The target is ribosome-binding factor A from the Parcubacteria group.

Target sequence: MHYRKEKLESLIGQLLSKEIVRTIETPDALITIINVSLDDKLETAKVYVEIFPDSRGKEVKKELKEKARALRHFLVKKINIRKVPDIVFK

Starting nanobody, numbered sequentially along the chain: QVQLQESGGGLVQPGGSLRLSCAASGSSISGNSVGWYRQAPGKQREPVAISTSFMPPFYAEPVKGRFTISRDNAQNKVYLQMNSLKPEDTAVYYCWLFSPETGRNSWGQGTQVTVSS

In silico complex, binder last:
Amino acid sequence: MHYRKEKLESLIGQLLSKEIVRTIETPDALITIINVSLDDKLETAKVYVEIFPDSRGKEVKKELKEKARALRHFLVKKINIRKVPDIVFK
Amino acid sequence: QVQLQESGGGLVQPGGSLRLSCAASGSSISGNSVGWYRQAPGKQREPVAISTSFMPPFYAEPVKGRFTISRDNAQNKVYLQMNSLKPEDTAVYYCWLFSPETGRNSWGQGTQVTVSS
């Protein structure tokens, strides 16, 4: 299956938004994906997040970065393409 | 340089409605994330509603079902319809834009919303 850049950005954003809520333990914090940006070769997806309150930002972003490999694996299971982009949280 | 200008704030009774408007200039809102934040006296600025180009809008829990964000890409404007207003909604409301291309946030000057009898 072949995706255009924008469709893949949308799909990654929607899937990760649901999966993060399900799997990341963040009591008293809200994680919101505010954008997804793929490079032109579709090899890396920058996933921009905001975390509220600001005081939880560093801790929660660290957990997201630690889980990036597992979250990419989730995308591999859900997206039928030959190579799913690496996920970088920003 | 992106510039954001809010309008539509004011004084309203509890249960009333207001519609905030944000005119963007210097860049298109198309392809960018846009939204509304608010800051009440003595509190941190918090998100209210966020519209991306690729996901359903985000709404903060206290405003779900009462507030609706929308955008008009052709007029380069962002709106916040606020219904069933409560005194707890009293705050300065800020228009916000995030550009993934530059990685930069842009903020408006804020518009005061006061909900009081």
């Amino acid at each position: 299956m072949h995706y255009r850049k924008e469709k893949l950005e949308s799909l990654i954003g929607q899937l990760l938004s649901k999966e993060i809520v399900r799997t990341i333990e963040t009591p008293d914090a809200l994680i919101t994906i505010i954008n997804v940006s793929l490079d032109d070769k579709l090899e890396t997806a920058k996933v921009y997040v905001e975390i509220f309150p600001d005081s939880r930002g560093k801790e929660v972003k660290k957990e997201l970065k630690e889980k990036a490999r597992a979250l990419r694996h989730f995308l591999v299971k859900k997206i039928n393409i030959r190579k799913v982009p690496d996920i970088v949280f920003k | 340089q992106v510039q954001l200008q809010e309008s539509g704030g004011g004084l309203v009774q509890p249960g009333g409605s207001l519609r905030l408007s944000c005119a963007a200039s210097g860049s298109s809102i198309s392809g960018n994330s846009v939204g509304w934040y608010r800051q009440a006296p003595g509190k941190q600025r918090e998100p209210v509603a966020i519209s991306t180009s690729f996901m359903p809008p985000f709404y903060a829990e206290p405003v779900k079902g009462r507030f609706t964000i929308s955008r008009d890409n052709a007029q380069n404007k962002v709106y916040l319809q606020m219904n069933s207003l409560k005194p707890e909604d009293t705050a300065v409301y800020y228009c916000w834009l995030f550009s993934p291309e530059t990685g930069r946030n842009s903020w408006g000057q804020g518009t005061q919303v006061t909900v009081s009898s």

All structures here are computer models, and the binding outcomes are predicted from them rather than measured.

Incorporating S33->G in CDR1 is predicted to reduce affinity. In the starting design, our reference, the binder's S33 hydrogen bonds to the target's N35 and to the backbone of its I34, both on a β-strand. Glycine has no hydroxyl to offer and makes the chain more flexible, and either change could explain the loss. The variant has no reliable modelled pose, so its contacts are unknown.

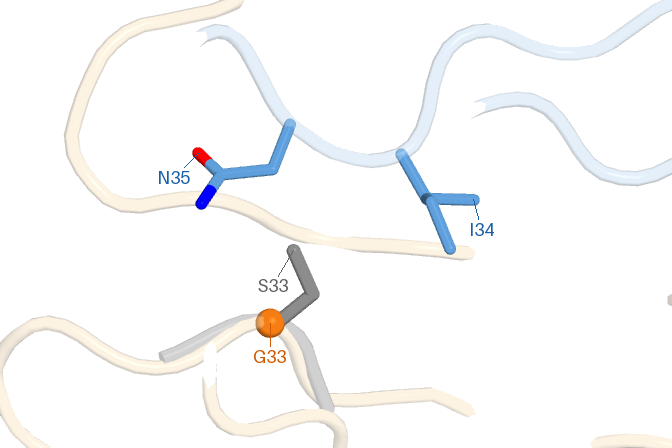
S33->G beside target I34 and N35, with the old side chain in gray, the new one in orange and the target's residues in blue. These views use one predicted model apiece and draw its polar contacts as dashes; the description keeps to bonds found in a majority of the models.

Against the target, combining F58->L, W96->Y and F98->L makes for a much worse predicted binder. In the reference, F58 in CDR2 rests on target L30 and T32. In CDR3, W96 covers target I34, and F98 lies against target I34, N35 and Y48. All three replacements are smaller, so lost hydrophobic coverage is plausible, but the model cannot place this variant confidently and no mutation can be singled out.

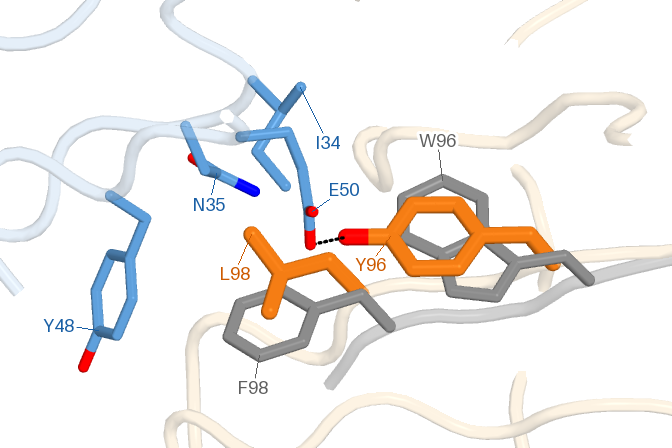
F98->L and W96->Y near target I34, N35, Y48 and E50.

Given S33->D with F58->Y, the model would expect diminished binding. Aspartate cannot donate a hydrogen bond as serine does, and it brings a charge up to the target's I34 and N35. Tyrosine adds a hydroxyl to the ring that sits on target L30 and T32. Either could be unwelcome, and the pose is too uncertain to say which.

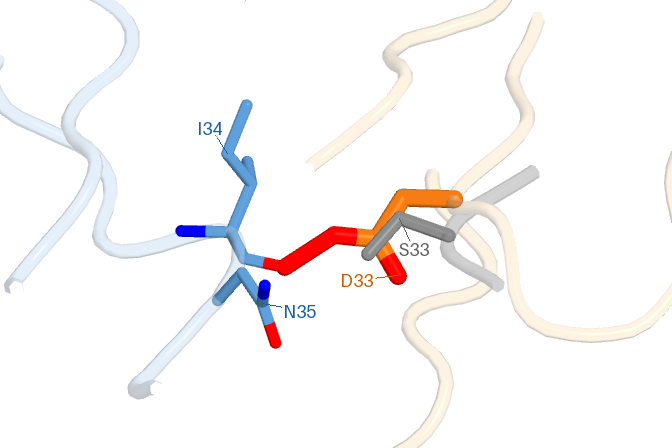
S33->D next to target I34 and N35.

Seemingly, the P100->I variant's predicted affinity is lower than the reference's. The binder's proline, in CDR3, leans on target N35. Isoleucine gives up proline's backbone constraint and offers that polar amide only a branched hydrocarbon. That may be a poor trade, although no dependable pose emerges to confirm it.

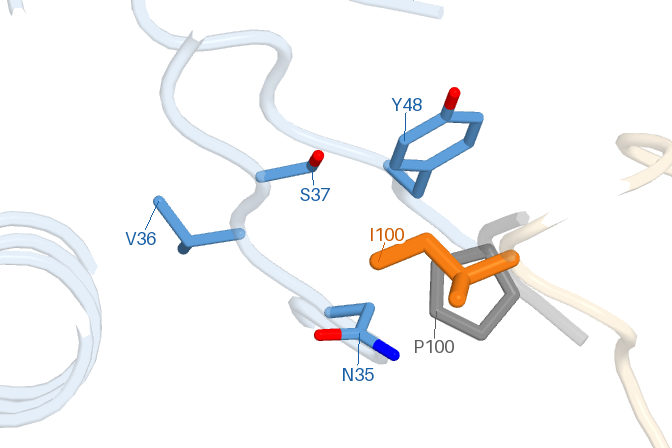
P100->I with target N35, V36, S37 and Y48.

Incorporating S33->N and F54->Y is expected to reduce affinity sharply. The binder's F54, in CDR2, nestles between the target's helix (S10, G13) and strand (I33 through V36), and its backbone hydrogen bonds to S10. A tyrosine hydroxyl might crowd that site, while asparagine may be too long to reproduce the hydrogen bonds of binder S33. The model settles on no convincing complex, so both ideas are conjecture.

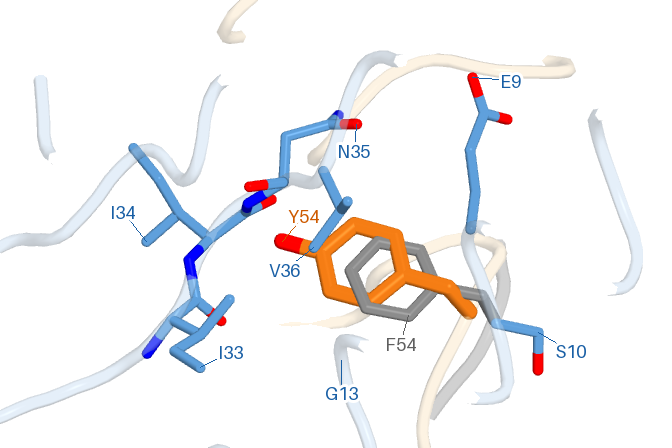
F54->Y, laid onto the reference's pose, among target S10, G13 and I33 through V36.

Against the target, F54->Y with F58->L makes for a worse binder in the prediction. Binder S33 is intact here, so mutating it is not required for a tyrosine 54 variant to lose ground. Still, leucine also takes away the ring lying on target L30 and T32, and without a trustworthy pose the two effects cannot be separated.

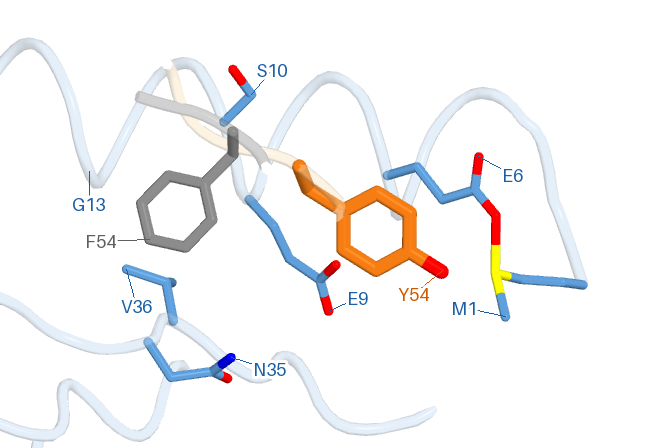
F54->Y with target E6, E9, S10, G13, N35 and V36.

Given F54->Y, F58->I and F98->T together, the model would expect greatly diminished binding. These mutations alter the binder's packing in the helix-strand groove, on target L30 and T32, and over target I34, N35 and Y48, respectively. Threonine in particular is far too short to cover what a phenyl ring covers. The variant's placement is unresolved, and any of the three could contribute.

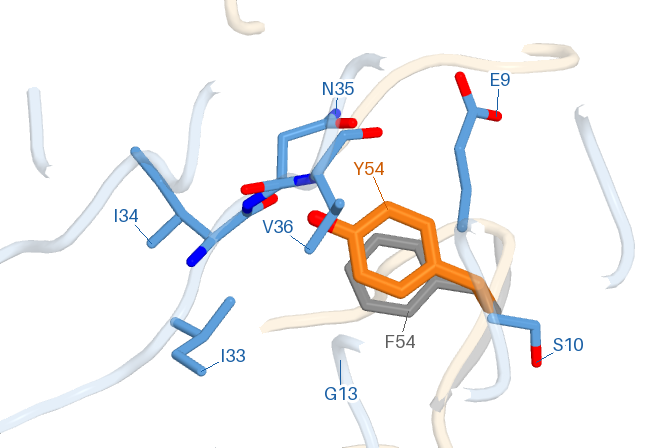
F54->Y, superimposed on the reference's pose, near target E9, S10, G13 and I33 through V36.

Seemingly, the variant carrying T52->N and P100->Y has far lower predicted affinity than the reference. The binder's T52, in CDR2, touches target I34, and asparagine replaces its small branched side chain with a more polar one. Tyrosine puts a bulky ring where proline meets target N35. Both could disturb the fit along the strand, but the model gives no firm pose to check.

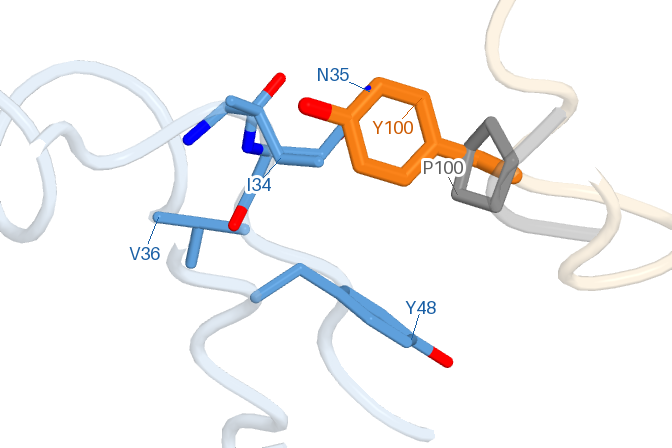
P100->Y, overlaid on the reference's pose, beside target I34, N35, V36 and Y48.

Incorporating I50->L in CDR2 is predicted to leave affinity about where it is. The binder's isoleucine only grazes target T32 and I34, and leucine does the same. Nearby, binder M55 loses its contact with target Q14 at no evident net cost. A light contact apparently tolerates a change of branching at the same size. The starting design remains the reference.

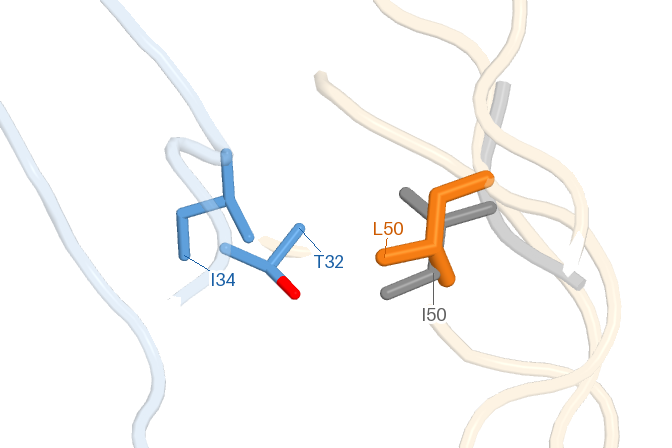
I50->L facing target T32 and I34.

Against the target, G31->A with F54->M makes for an essentially unchanged binder, as modelled. In CDR1, glycine brushes target N35, whereas alanine makes no lasting contact. Methionine 54 keeps the backbone hydrogen bond to target S10 but lies along the helix, on E6, E9 and S10, giving up the strand. Binder P56 takes over from M55 against target Q14. The new helix contacts may offset those lost, but neither mutation is kept.

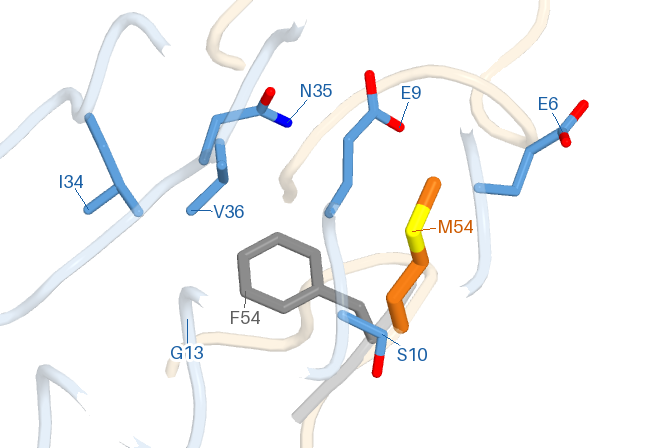
F54->M with target E6, E9, S10, G13 and I34 through V36.

Given T52->N and F98->T, the model would expect severely diminished binding. Both original binder residues press on target I34, and F98 also reaches target N35 and Y48. Making both more polar probably leaves that isoleucine poorly covered. No credible pose is found, and since each mutation has appeared only alongside others, their shares of the loss are unknown.

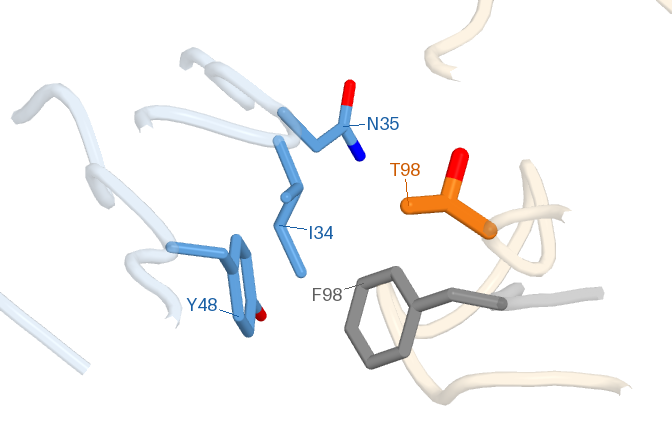
F98->T near target I34, N35 and Y48.

Seemingly, the F58->K, F98->I variant falls below the reference in predicted affinity. Lysine brings a long, charged side chain to target L30 and T32. Isoleucine keeps binder position 98 hydrophobic but lacks the flat face that phenylalanine lays across target I34, N35 and Y48. Shape may therefore matter as well as hydrophobicity, though the binding mode is uncertain and the lysine could be responsible.

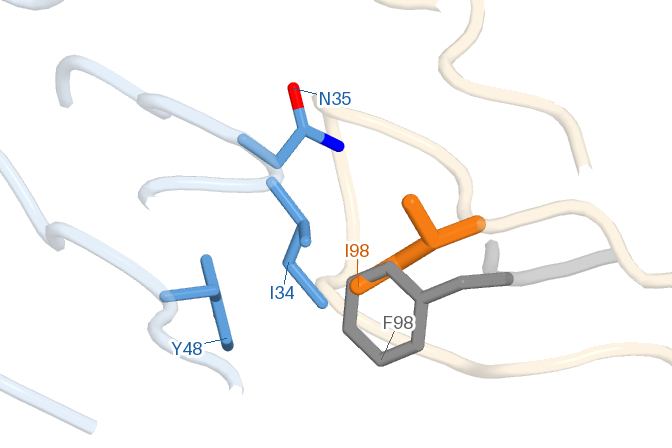
F98->I alongside target I34, N35 and Y48.

Incorporating S28->I, F58->N and P100->R is predicted to boost affinity greatly. Where proline simply rests on target N35, arginine keeps that contact, forms a salt bridge with target E9, and hydrogen bonds to N35 and the backbone of V36. N58 exchanges packing on target L30 and T32 for a hydrogen bond to T32. Position 28, in CDR1, has no persistent target contact before or after.

Elsewhere, binder S33, Y37 and I50 gain packing on target I34, E50 and T32, respectively. Binder S33 loses its hydrogen bond to N35, and F54 loses both its backbone bond to S10 and its packing on N35. The new polar pairings at 58 and 100 are the likeliest explanation for the gain, but neither is tested alone. All three mutations go into the new reference.

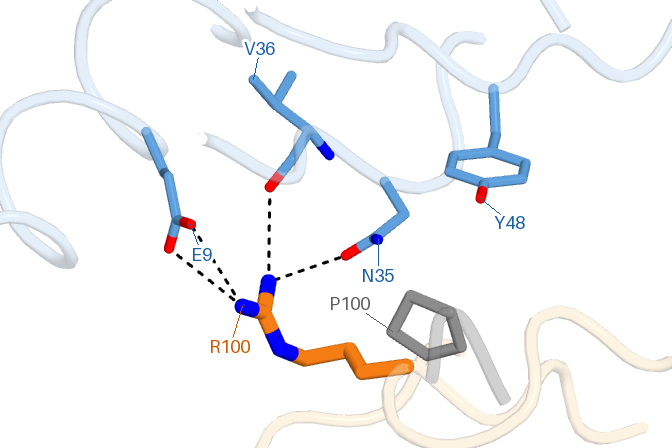
P100->R with target E9, N35, V36 and Y48.

Against the target, G103->N in CDR3 makes for a better predicted binder. Glycine makes no sustained contact, while asparagine hydrogen bonds to target N35 and lies against target Y48. Its short amide seems well suited to a spot that offers both a polar partner and an aromatic face. The gain comes even though binder R100 loses its hydrogen bonds to N35 and V36, and binder T52 slips off target I34. This single mutation joins the reference.

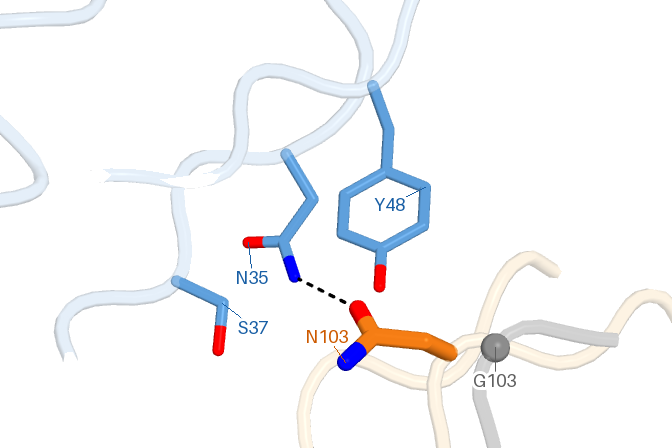
G103->N beside target N35, S37 and Y48.

Given S53->I and M55->S in CDR2, the model would expect improved binding. In the current reference, M55 lies on the target helix at Q14, S17 and K18, whereas serine only skims S17. Position 53 goes from no stable contact to a light touch on target S10 and Q14. Those changes hardly explain an improvement by themselves.

The loop may instead be seating better on the strand: binder T52 regains target I34, and F54 leaves target Q14 and picks up N35 and V36. Both mutations are carried forward, with their individual contributions unknown.

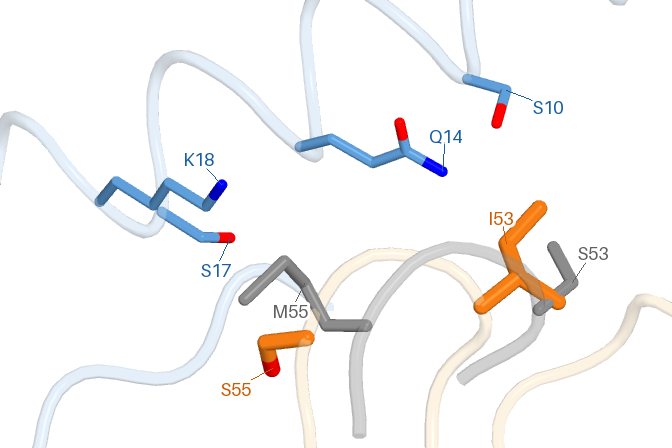
M55->S and S53->I along target S10, Q14, S17 and K18.

Seemingly, the variant with S33->L, I50->H and W96->F has much lower predicted affinity than the reference. Leucine cannot make serine's side-chain hydrogen bond to the backbone of target I34, and it needs more room. Histidine puts a polar ring where isoleucine now fits against target T32 and E50, and phenylalanine offers I34 less surface than tryptophan does. The model cannot dock this variant with confidence, so the cause stays open.

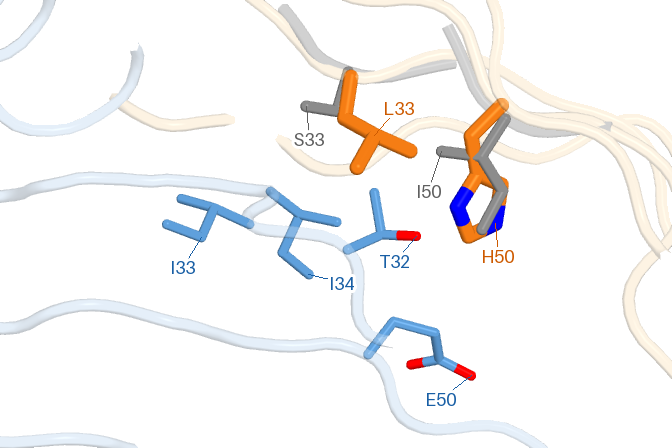
I50->H and S33->L, placed onto the reference's pose, near target T32, I33, I34 and E50.

Incorporating S33->V and F98->L is expected to reduce affinity substantially. Valine still touches target I34 but loses the hydrogen bond to its backbone. Leucine also keeps I34, but no longer reaches target N35 or Y48. Binder T52 and W96 come away from I34, and binder I50 from target E50. A new hydrogen bond from N58 to the backbone of target I31 evidently does not compensate. Together, the two mutations appear to loosen the whole cluster around I34, and the reference stands.

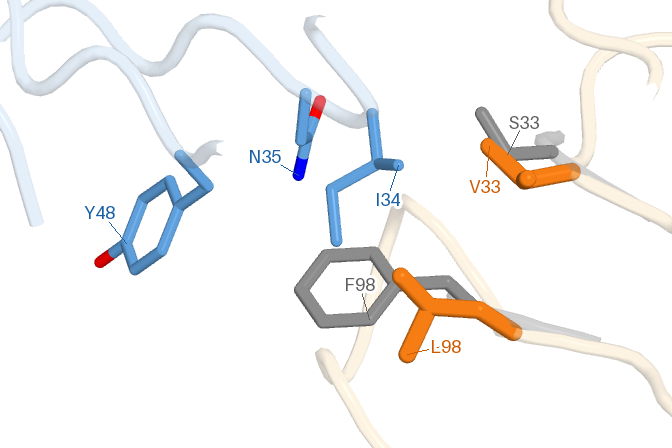
F98->L and S33->V with target I34, N35 and Y48.

The best design overall carries S28->I, S53->I, M55->S, F58->N, P100->R and G103->N. It is predicted to bind far better than the starting nanobody, through a confidently modelled interface.

Its sequence: QVQLQESGGGLVQPGGSLRLSCAASGSIISGNSVGWYRQAPGKQREPVAISTIFSPPNYAEPVKGRFTISRDNAQNKVYLQMNSLKPEDTAVYYCWLFSRETNRNSWGQGTQVTVSS

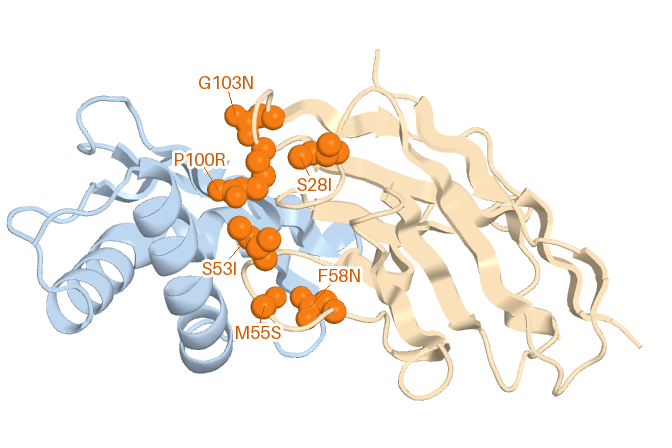
The whole final complex, with the target in pale blue, the binder in pale orange and the side chains that differ from the start as orange spheres.

For this target, the predictions favor close hydrophobic coverage of I34, surrounded by well-matched polar contacts. Binder S33, T52, W96 and F98 gather around that isoleucine. Position 33 seems to need a small hydroxyl that can bond to the strand's backbone, and position 98 an aromatic ring that extends to target N35 and Y48. Binder F54 bridges the helix and strand, although methionine is tolerated in one paired variant. Binder I50 supplies aliphatic packing on target T32 and E50, while framework residues Y37 and P47 meet target E50 and F52, respectively.

Around this core, the models favor arginine at 100 to pair with target E9 and hydrogen bond to N35, asparagine at 103 for target N35 and Y48, and asparagine at 58 for target T32. Of these, only N103 is shown to help the prediction by itself. A large side chain at 55 appears unnecessary, at least alongside I53.

The predictions argue against glycine at 33 and isoleucine at 100, each of which loses on its own. They also disfavor every variant with a larger residue at 33, asparagine at 52, tyrosine at 54, a smaller ring at 96 or a non-aromatic residue at 98, though that evidence comes entirely from combined mutations.